A phenylalanine on a helix, with leucines and alanines around it, marks this site on endo alpha-1,4 polygalactosaminidase from Actinomycetes.

Target sequence: MRVGRSAVEADNPDSYTRSGGRLTESQALAFATLLTARAHRSGLAIGQKNGADLAAAGKRTVGFDFAVVEECQVYDECAAYTDVYGRQVYEIEYTDNGRSAYAEACAAQGRSISVTLRDRDVVPRGAAGYVNRHC

Starting minibinder, 69 residues: GRQFLVFEFDLDNNTVIITLYSGFDDETKEALKELVEELDGEVPGVSWKVDEDDDSLTITFVFKDDDDS

Predicted starting complex, target first:
Amino acid sequence: MRVGRSAVEADNPDSYTRSGGRLTESQALAFATLLTARAHRSGLAIGQKNGADLAAAGKRTVGFDFAVVEECQVYDECAAYTDVYGRQVYEIEYTDNGRSAYAEACAAQGRSISVTLRDRDVVPRGAAGYVNRHC
Amino acid sequence: GRQFLVFEFDLDNNTVIITLYSGFDDETKEALKELVEELDGEVPGVSWKVDEDDDSLTITFVFKDDDDS
Repeated sequence: MRVGRSAVEADNPDSYTRSGGRLTESQALAFATLLTARAHRSGLAIGQKNGADLAAAGKRTVGFDFAVVEECQVYDECAAYTDVYGRQVYEIEYTDNGRSAYAEACAAQGRSISVTLRDRDVVPRGAAGYVNRHC
Repeated sequence: GRQFLVFEFDLDNNTVIITLYSGFDDETKEALKELVEELDGEVPGVSWKVDEDDDSLTITFVFKDDDDS
């Protein structure tokens, strides 16, 4: 059953920070830790998507098994992930950043991690502009 | 296929996104639903929605803005 964009909720104020009601880094990590423990009890692997600044805590505290990372070559962030996750990094680069970024990513880390090049719009196979390559 | 979860932090939008990719089974879906129910009781002010298609099930958790109570 698919639920629309909003869900029924039981609204109770509580003890997490009241500084504008924003989700803090600490609260997000605690939530992720609970989820990861549950995933591992069910035999599932779980990884982080992006979040270079949180990679160390993600691996060591939360227990993420891998990282899926977008444009880390373009942002010069790939080492932030590979220093923590080793070979368990799955890098995605996009064509609209030029093909040199992908070529450089392949040369730099393509022998150790998965590096994929996709069109930005991720169109279906066969559609104009479709790109899906890996090194 | 292999069953795995991908967790994305979207702190600027008070949001966490969890995606279960291909090969998920009913036991795994029930485990995620139980987690959602548990969190709804333990982390007040969170809402969520589920989107399922042929290749994935995505749960989006939005943490409510503070009402300054």

That phenylalanine is target F31, met by binder F7, V16, I18, L39 and F61. Alongside it, the binder's first strand pairs with the backbone of target A45, G47 and K49. Nothing here is measured: structures and outcomes alike are computed. Each trial edits the parent, the best binder so far.

## Trial 1

K49G/F63V/D65V/D68F changes strand 4's F63, which rests on target L23, and loop D65, which grazes target G20; the others lack steady contacts. This form is predicted to perform far worse than the parent. No reliable pose emerges, so lost aromatic packing is only a possible cause.

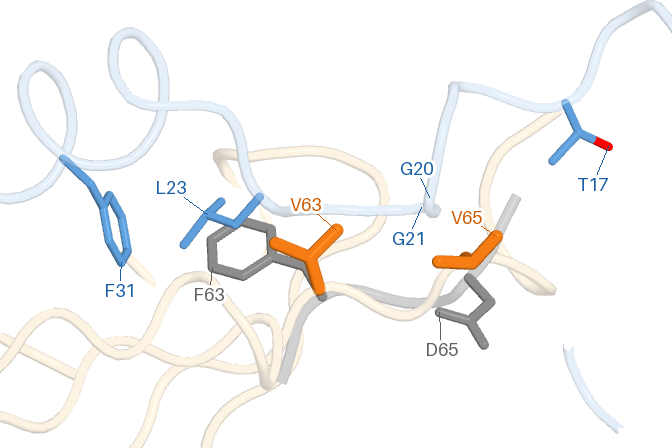
D65V and F63V, old side chains gray and new orange, with target G20, G21, L23 and F31 in blue. In every panel, a dashed line is a polar contact in that particular model; only those that persist from model to model count as bonds in the text.

## Trial 2

Q3L/E34P/E38L/E42R alters Q3, beside target L44, and three helix glutamates, of which E34 pairs with target R38. All told, predicted binding is weaker. The binder shifts and the salt bridge disappears. Proline may distort the helix, and stripping negative charge probably suits the target arginine poorly.

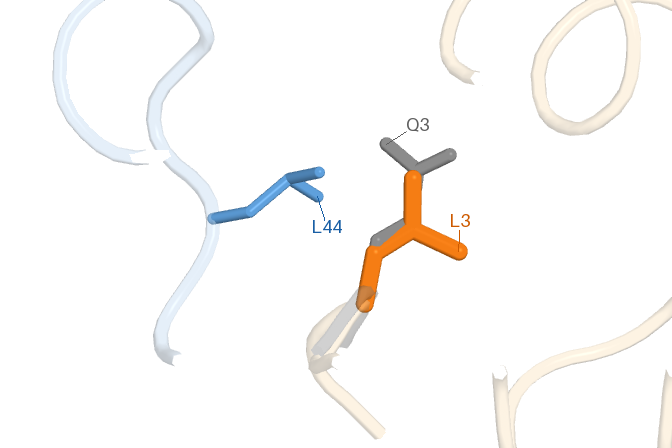
Q3L with target L44.

## Trial 3

In L11F/L39V/V43T/D68N, loop L11 starts against target L23 and E25, and helix L39 against target F31 and L34. The prediction: favorable, making this the parent. In a shifted pose, F11 also reaches target T24, A28 and L54, while V39 and T43 touch target F31. The ring plausibly fills more surface, though no edit is isolated.

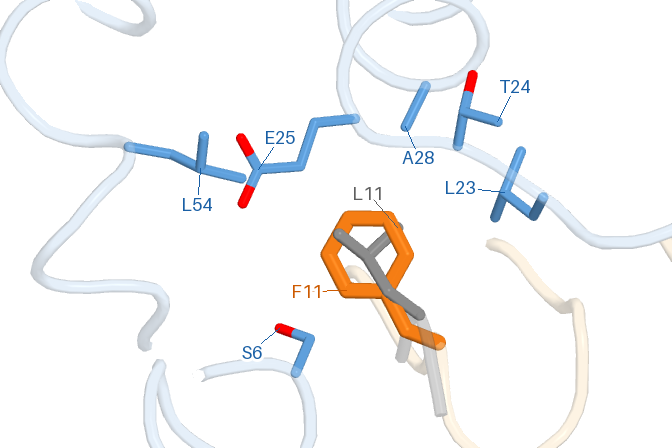
L11F with target L23, T24, E25, A28 and L54.

## Trial 4

F4V/F7Y edits strand 1, where F4 covers target A45 and F66, and F7 lies among target F31, A32, L35, I46 and F64. This form is predicted to do worse than the parent. Y7 hydrogen-bonds to target T36 but leaves F31, and V4 loses target A45. The new bonding may not repay the lost packing.

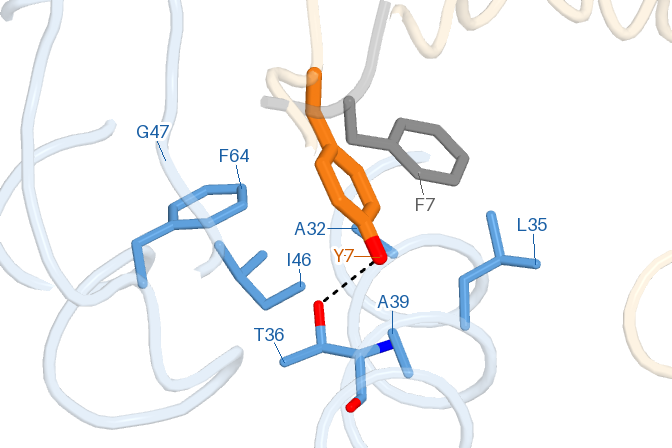
F7Y with target A32, L35, T36 and F64.

## Trial 5

E8D/F11W changes strand 1's E8, salt-bridged to target K49, and the loop ring between target L23 and L54. Overall, modelled binding weakens. W11 touches the same residues, while D8 loses the salt bridge, suggesting that aspartate is too short.

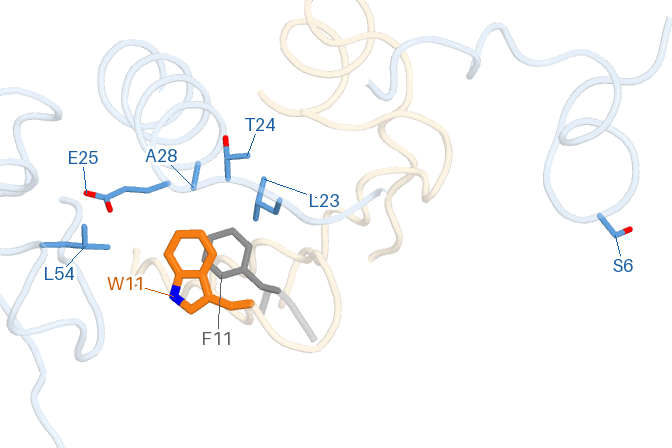
F11W with target L23, E25, A28 and L54.

## Trial 6

D12P/F61L/F63Y/D65R includes strand 4's phenylalanines, both on target F31, and D65, on target G21. The computed effect: unfavorable. R65 gains a hydrogen bond to target Y16, but neither L61 nor Y63 holds target F31, probably the greater loss.

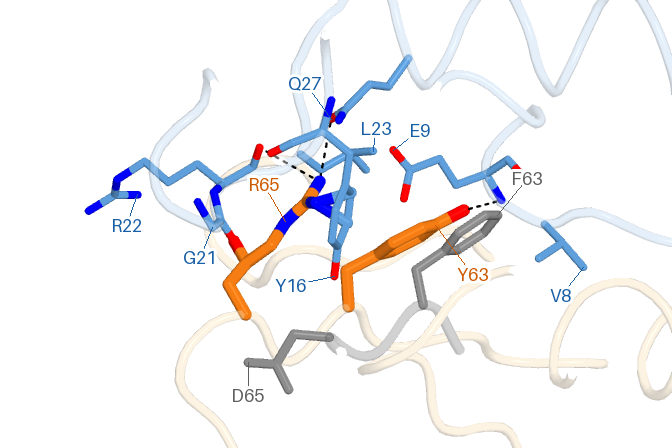
F63Y and D65R with target Y16, G21 and L23.

## Trial 7

F11Y/L35N/F61Y/K64R alters F11 near target L23, helix L35 on target L35 and R38, F61 on target F31, and K64 near target G21. Predicted performance falls far below the parent's. The binder moves, N35 and Y61 bond to the target's N-terminal backbone, and E38 loses its salt bridges to target R38 and R41. Polar groups may fit this hydrophobic face poorly.

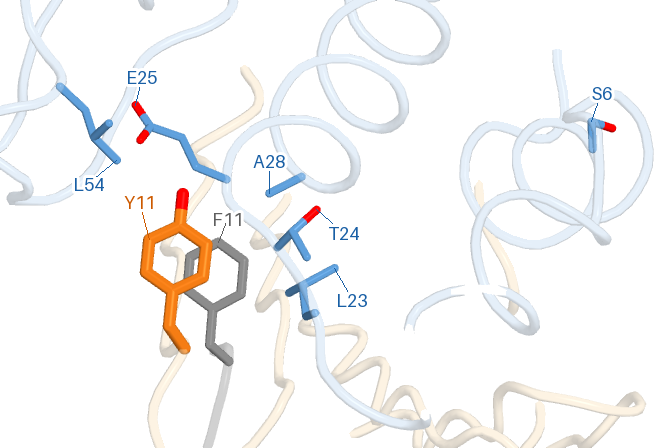
F11Y with target L23, T24, A28 and L54.

## Trial 8

Q3R/T43E changes loop residues: Q3 skims target L44 and A45, and T43 touches target F31. On balance, predicted binding is about the same, and the parent stays. R3 hydrogen-bonds to the backbone of target S42 and A45, while E43 disengages. Gain and loss may cancel.

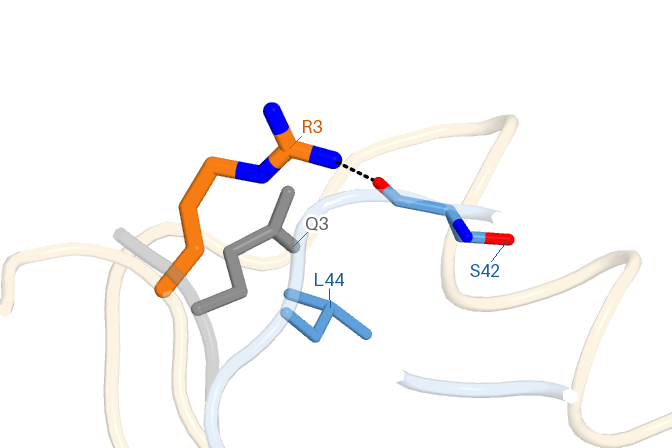
Q3R with target S42 and L44, the old binder overlaid on the new pose.

## Trial 9

L5F/V16Y/F61I edits strand residues: L5 on target L44 and I46, and V16 and F61 on target F31. The prediction: strongly unfavorable. The binder cannot be placed reliably; reshaping several closely packed side chains may spoil its fit or fold.

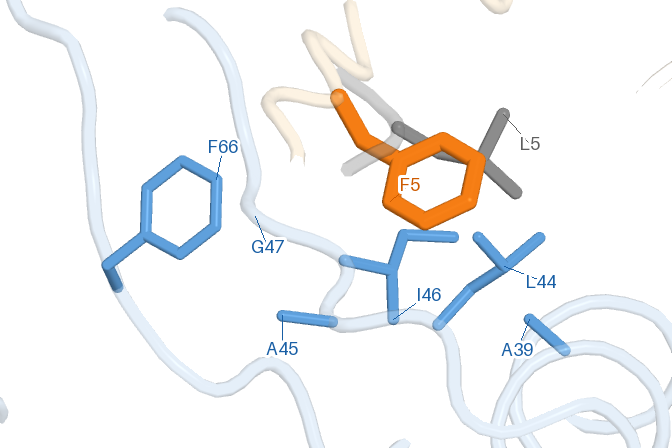
L5F with target A39, L44 and I46, the variant overlaid on the parent's pose.

## Trial 10

D10E/F61M changes strand 1's D10, which has no steady partner, and F61, on target F31. This form is expected to perform far worse than the parent. M61 moves to target A28 as the pose shifts, and F7 leaves target F31. A ring at 61 may help hold the binder's orientation.

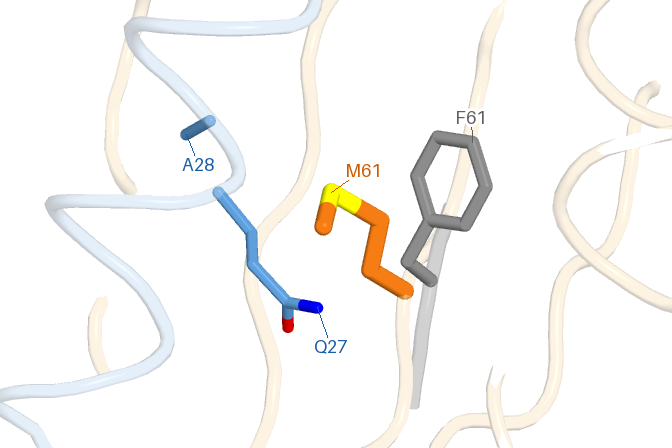
F61M with target Q27 and A28, the old binder overlaid on the new pose.

## Trial 11

F7T/D10E/D12G replaces the ring among target F31, A32, L35, I46 and F64, plus two unengaged aspartates. All told, modelled binding is much weaker. T7 keeps the strand pairing but packs only against target F64, and the binder shifts. Threonine is probably too small for this hollow.

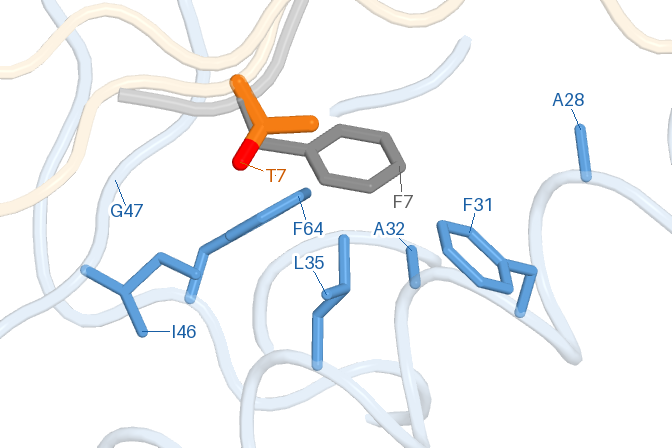
F7T with target F31, A32, L35, I46 and F64.

## Trial 12

In D12Q/N14Y/E42Q/F63V, strand 2's N14 starts bonded to the backbone of target G21 and L23, E42 paired with target R38, and F63 on target L23 and F31. The computed effect: strongly unfavorable. With no trustworthy pose, lost hydrogen bonding, charge and packing all remain candidate causes.

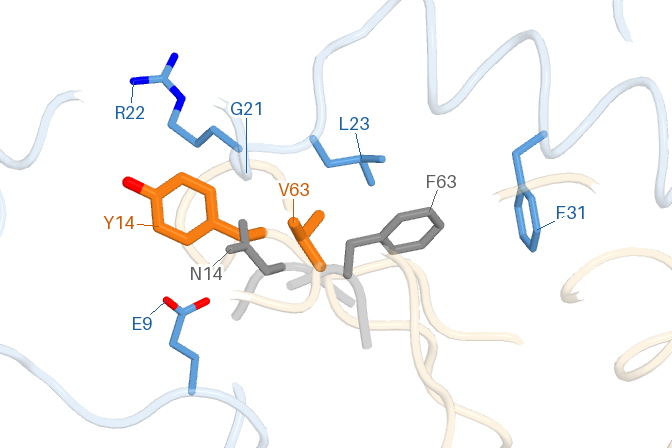
N14Y and F63V with target G21, R22, L23 and F31.

## Trial 13

L5F/E38V/K64L/D65E changes L5 on target L44 and I46, E38 paired with target R38 and R41, and loop residues near target G21. This form is predicted to trail the parent. F5 adds target A39, but V38 makes no lasting contact. The lost salt bridges, or crowding by F5, could explain it.

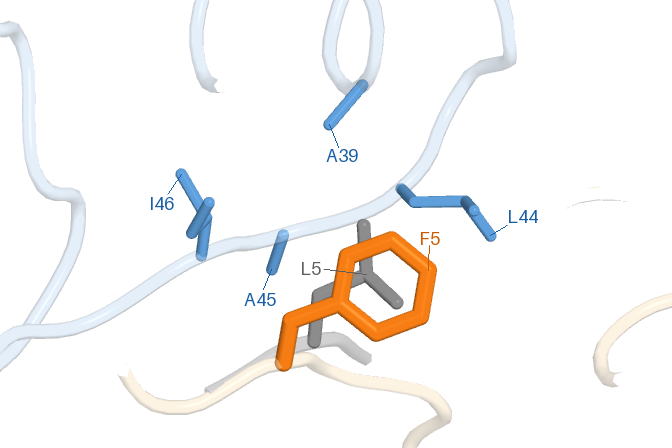
L5F with target A39, L44, A45 and I46.

## Trial 14

Q3A/F7Y/F9V alters Q3, skimming target L44, F7 in its hydrophobic hollow, and F9, on target A28, L54 and F64. Overall, predicted binding strengthens, and this becomes the parent. Y7 hydrogen-bonds to the backbone of target A28, while V9 makes only glancing contact. Tyrosine bonds elsewhere in trial 4, so a smaller neighbor may let it settle differently; keeping F4 may also matter.

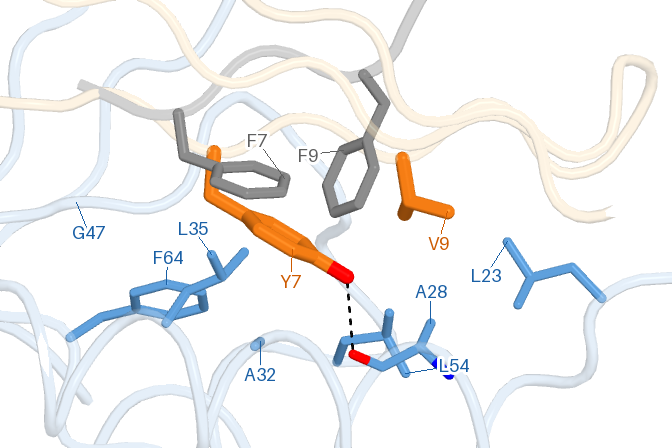
F7Y and F9V with target A28, A32, L54 and F64.

## Trial 15

In E38L/D51L/F63M/D65N, E38 starts paired with target R38, F63 on target L23 and F31, and D65 on target S19 and G21. The prediction: unfavorable. The pose shifts, L38 and N65 disengage, and M63 trades target F31 for Y16. Lost charge pairing and aromatic packing are again plausible causes.

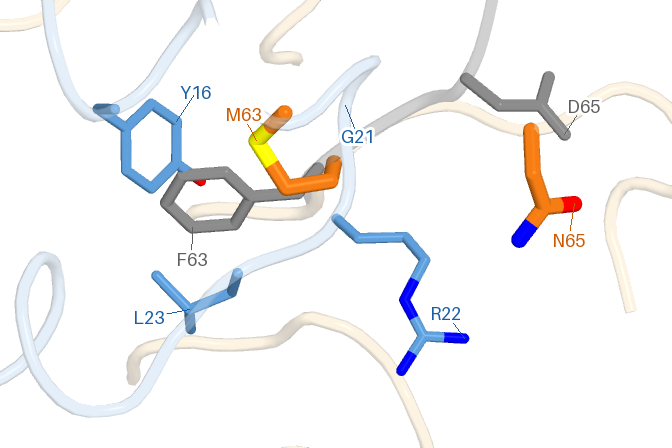
F63M and D65N with target Y16, G21 and L23, the old binder overlaid on the new pose.

## Trial 16

F4V/Y7M/N14D/S47T changes F4, on target A45 and F66, Y7 and N14, which bond to target backbone, and unengaged S47. Modelled performance is worse than the parent's. In a shifted pose, V4 loses target A45, M7 lacks the bond to target A28, and D14 lacks that to target G21. Any of these could contribute.

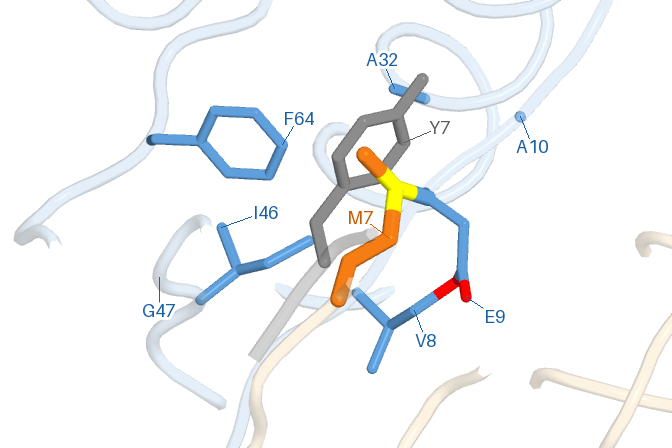
Y7M with target A32, G47 and F64.

## Trial 17

A31L/L35I edits the binder helix, where A31 grazes target S42 and L35 touches target R38 and A39. All told, predicted binding is stronger, and both edits are kept. L31 packs against target S42, while I35 retains target R38. Leucine's longer reach may fill a gap, though neither edit is tested alone.

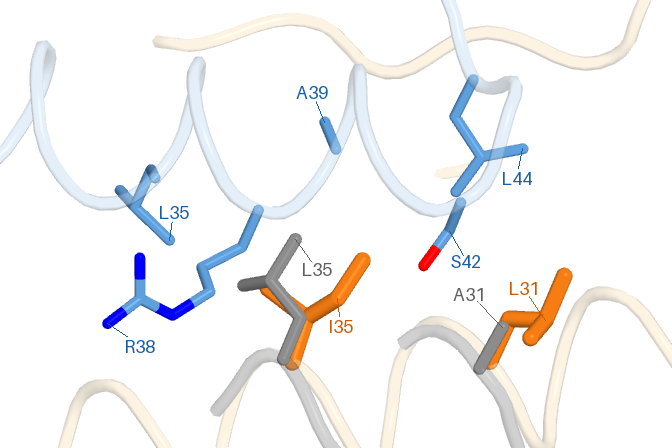
L35I and A31L with target R38, A39 and S42.

## What this target wants

The best design, from trial 17, carries Q3A/F7Y/F9V/L11F/A31L/L35I/L39V/V43T/D68N. It is predicted to bind far better than the start, with a confidently modelled interface.

Final sequence: GRAFLVYEVDFDNNTVIITLYSGFDDETKELLKEIVEEVDGETPGVSWKVDEDDDSLTITFVFKDDDNS

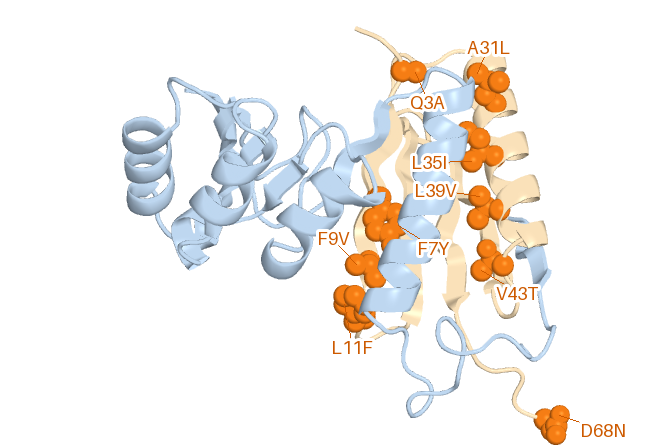
The final complex, target pale blue and binder pale orange, with side chains that differ from the start as orange spheres.

Since edits come in groups, individual preferences are inferences. The predictions favor a binder strand paired with target A45, G47 and K49, carrying hydrophobic F4, L5 and V6, tyrosine at 7 together with a small residue at 9, and glutamate at 8 to reach target K49. Beyond the strand, they favor F11 spanning target L23 to L54, and N14 bonding to target backbone.

Around target F31, they favor binder phenylalanines at 61 and 63, supported by V16 and V39. The binder helix does best with aliphatic residues at 31 and 35, and glutamates at 38 and 42 facing target R38, with E38 also reaching target R41.

The predictions argue against shrinking binder position 4 or 7, replacing either strand 4 phenylalanine, putting proline or a polar residue 35 in the helix, and removing the acids opposite the target's arginines.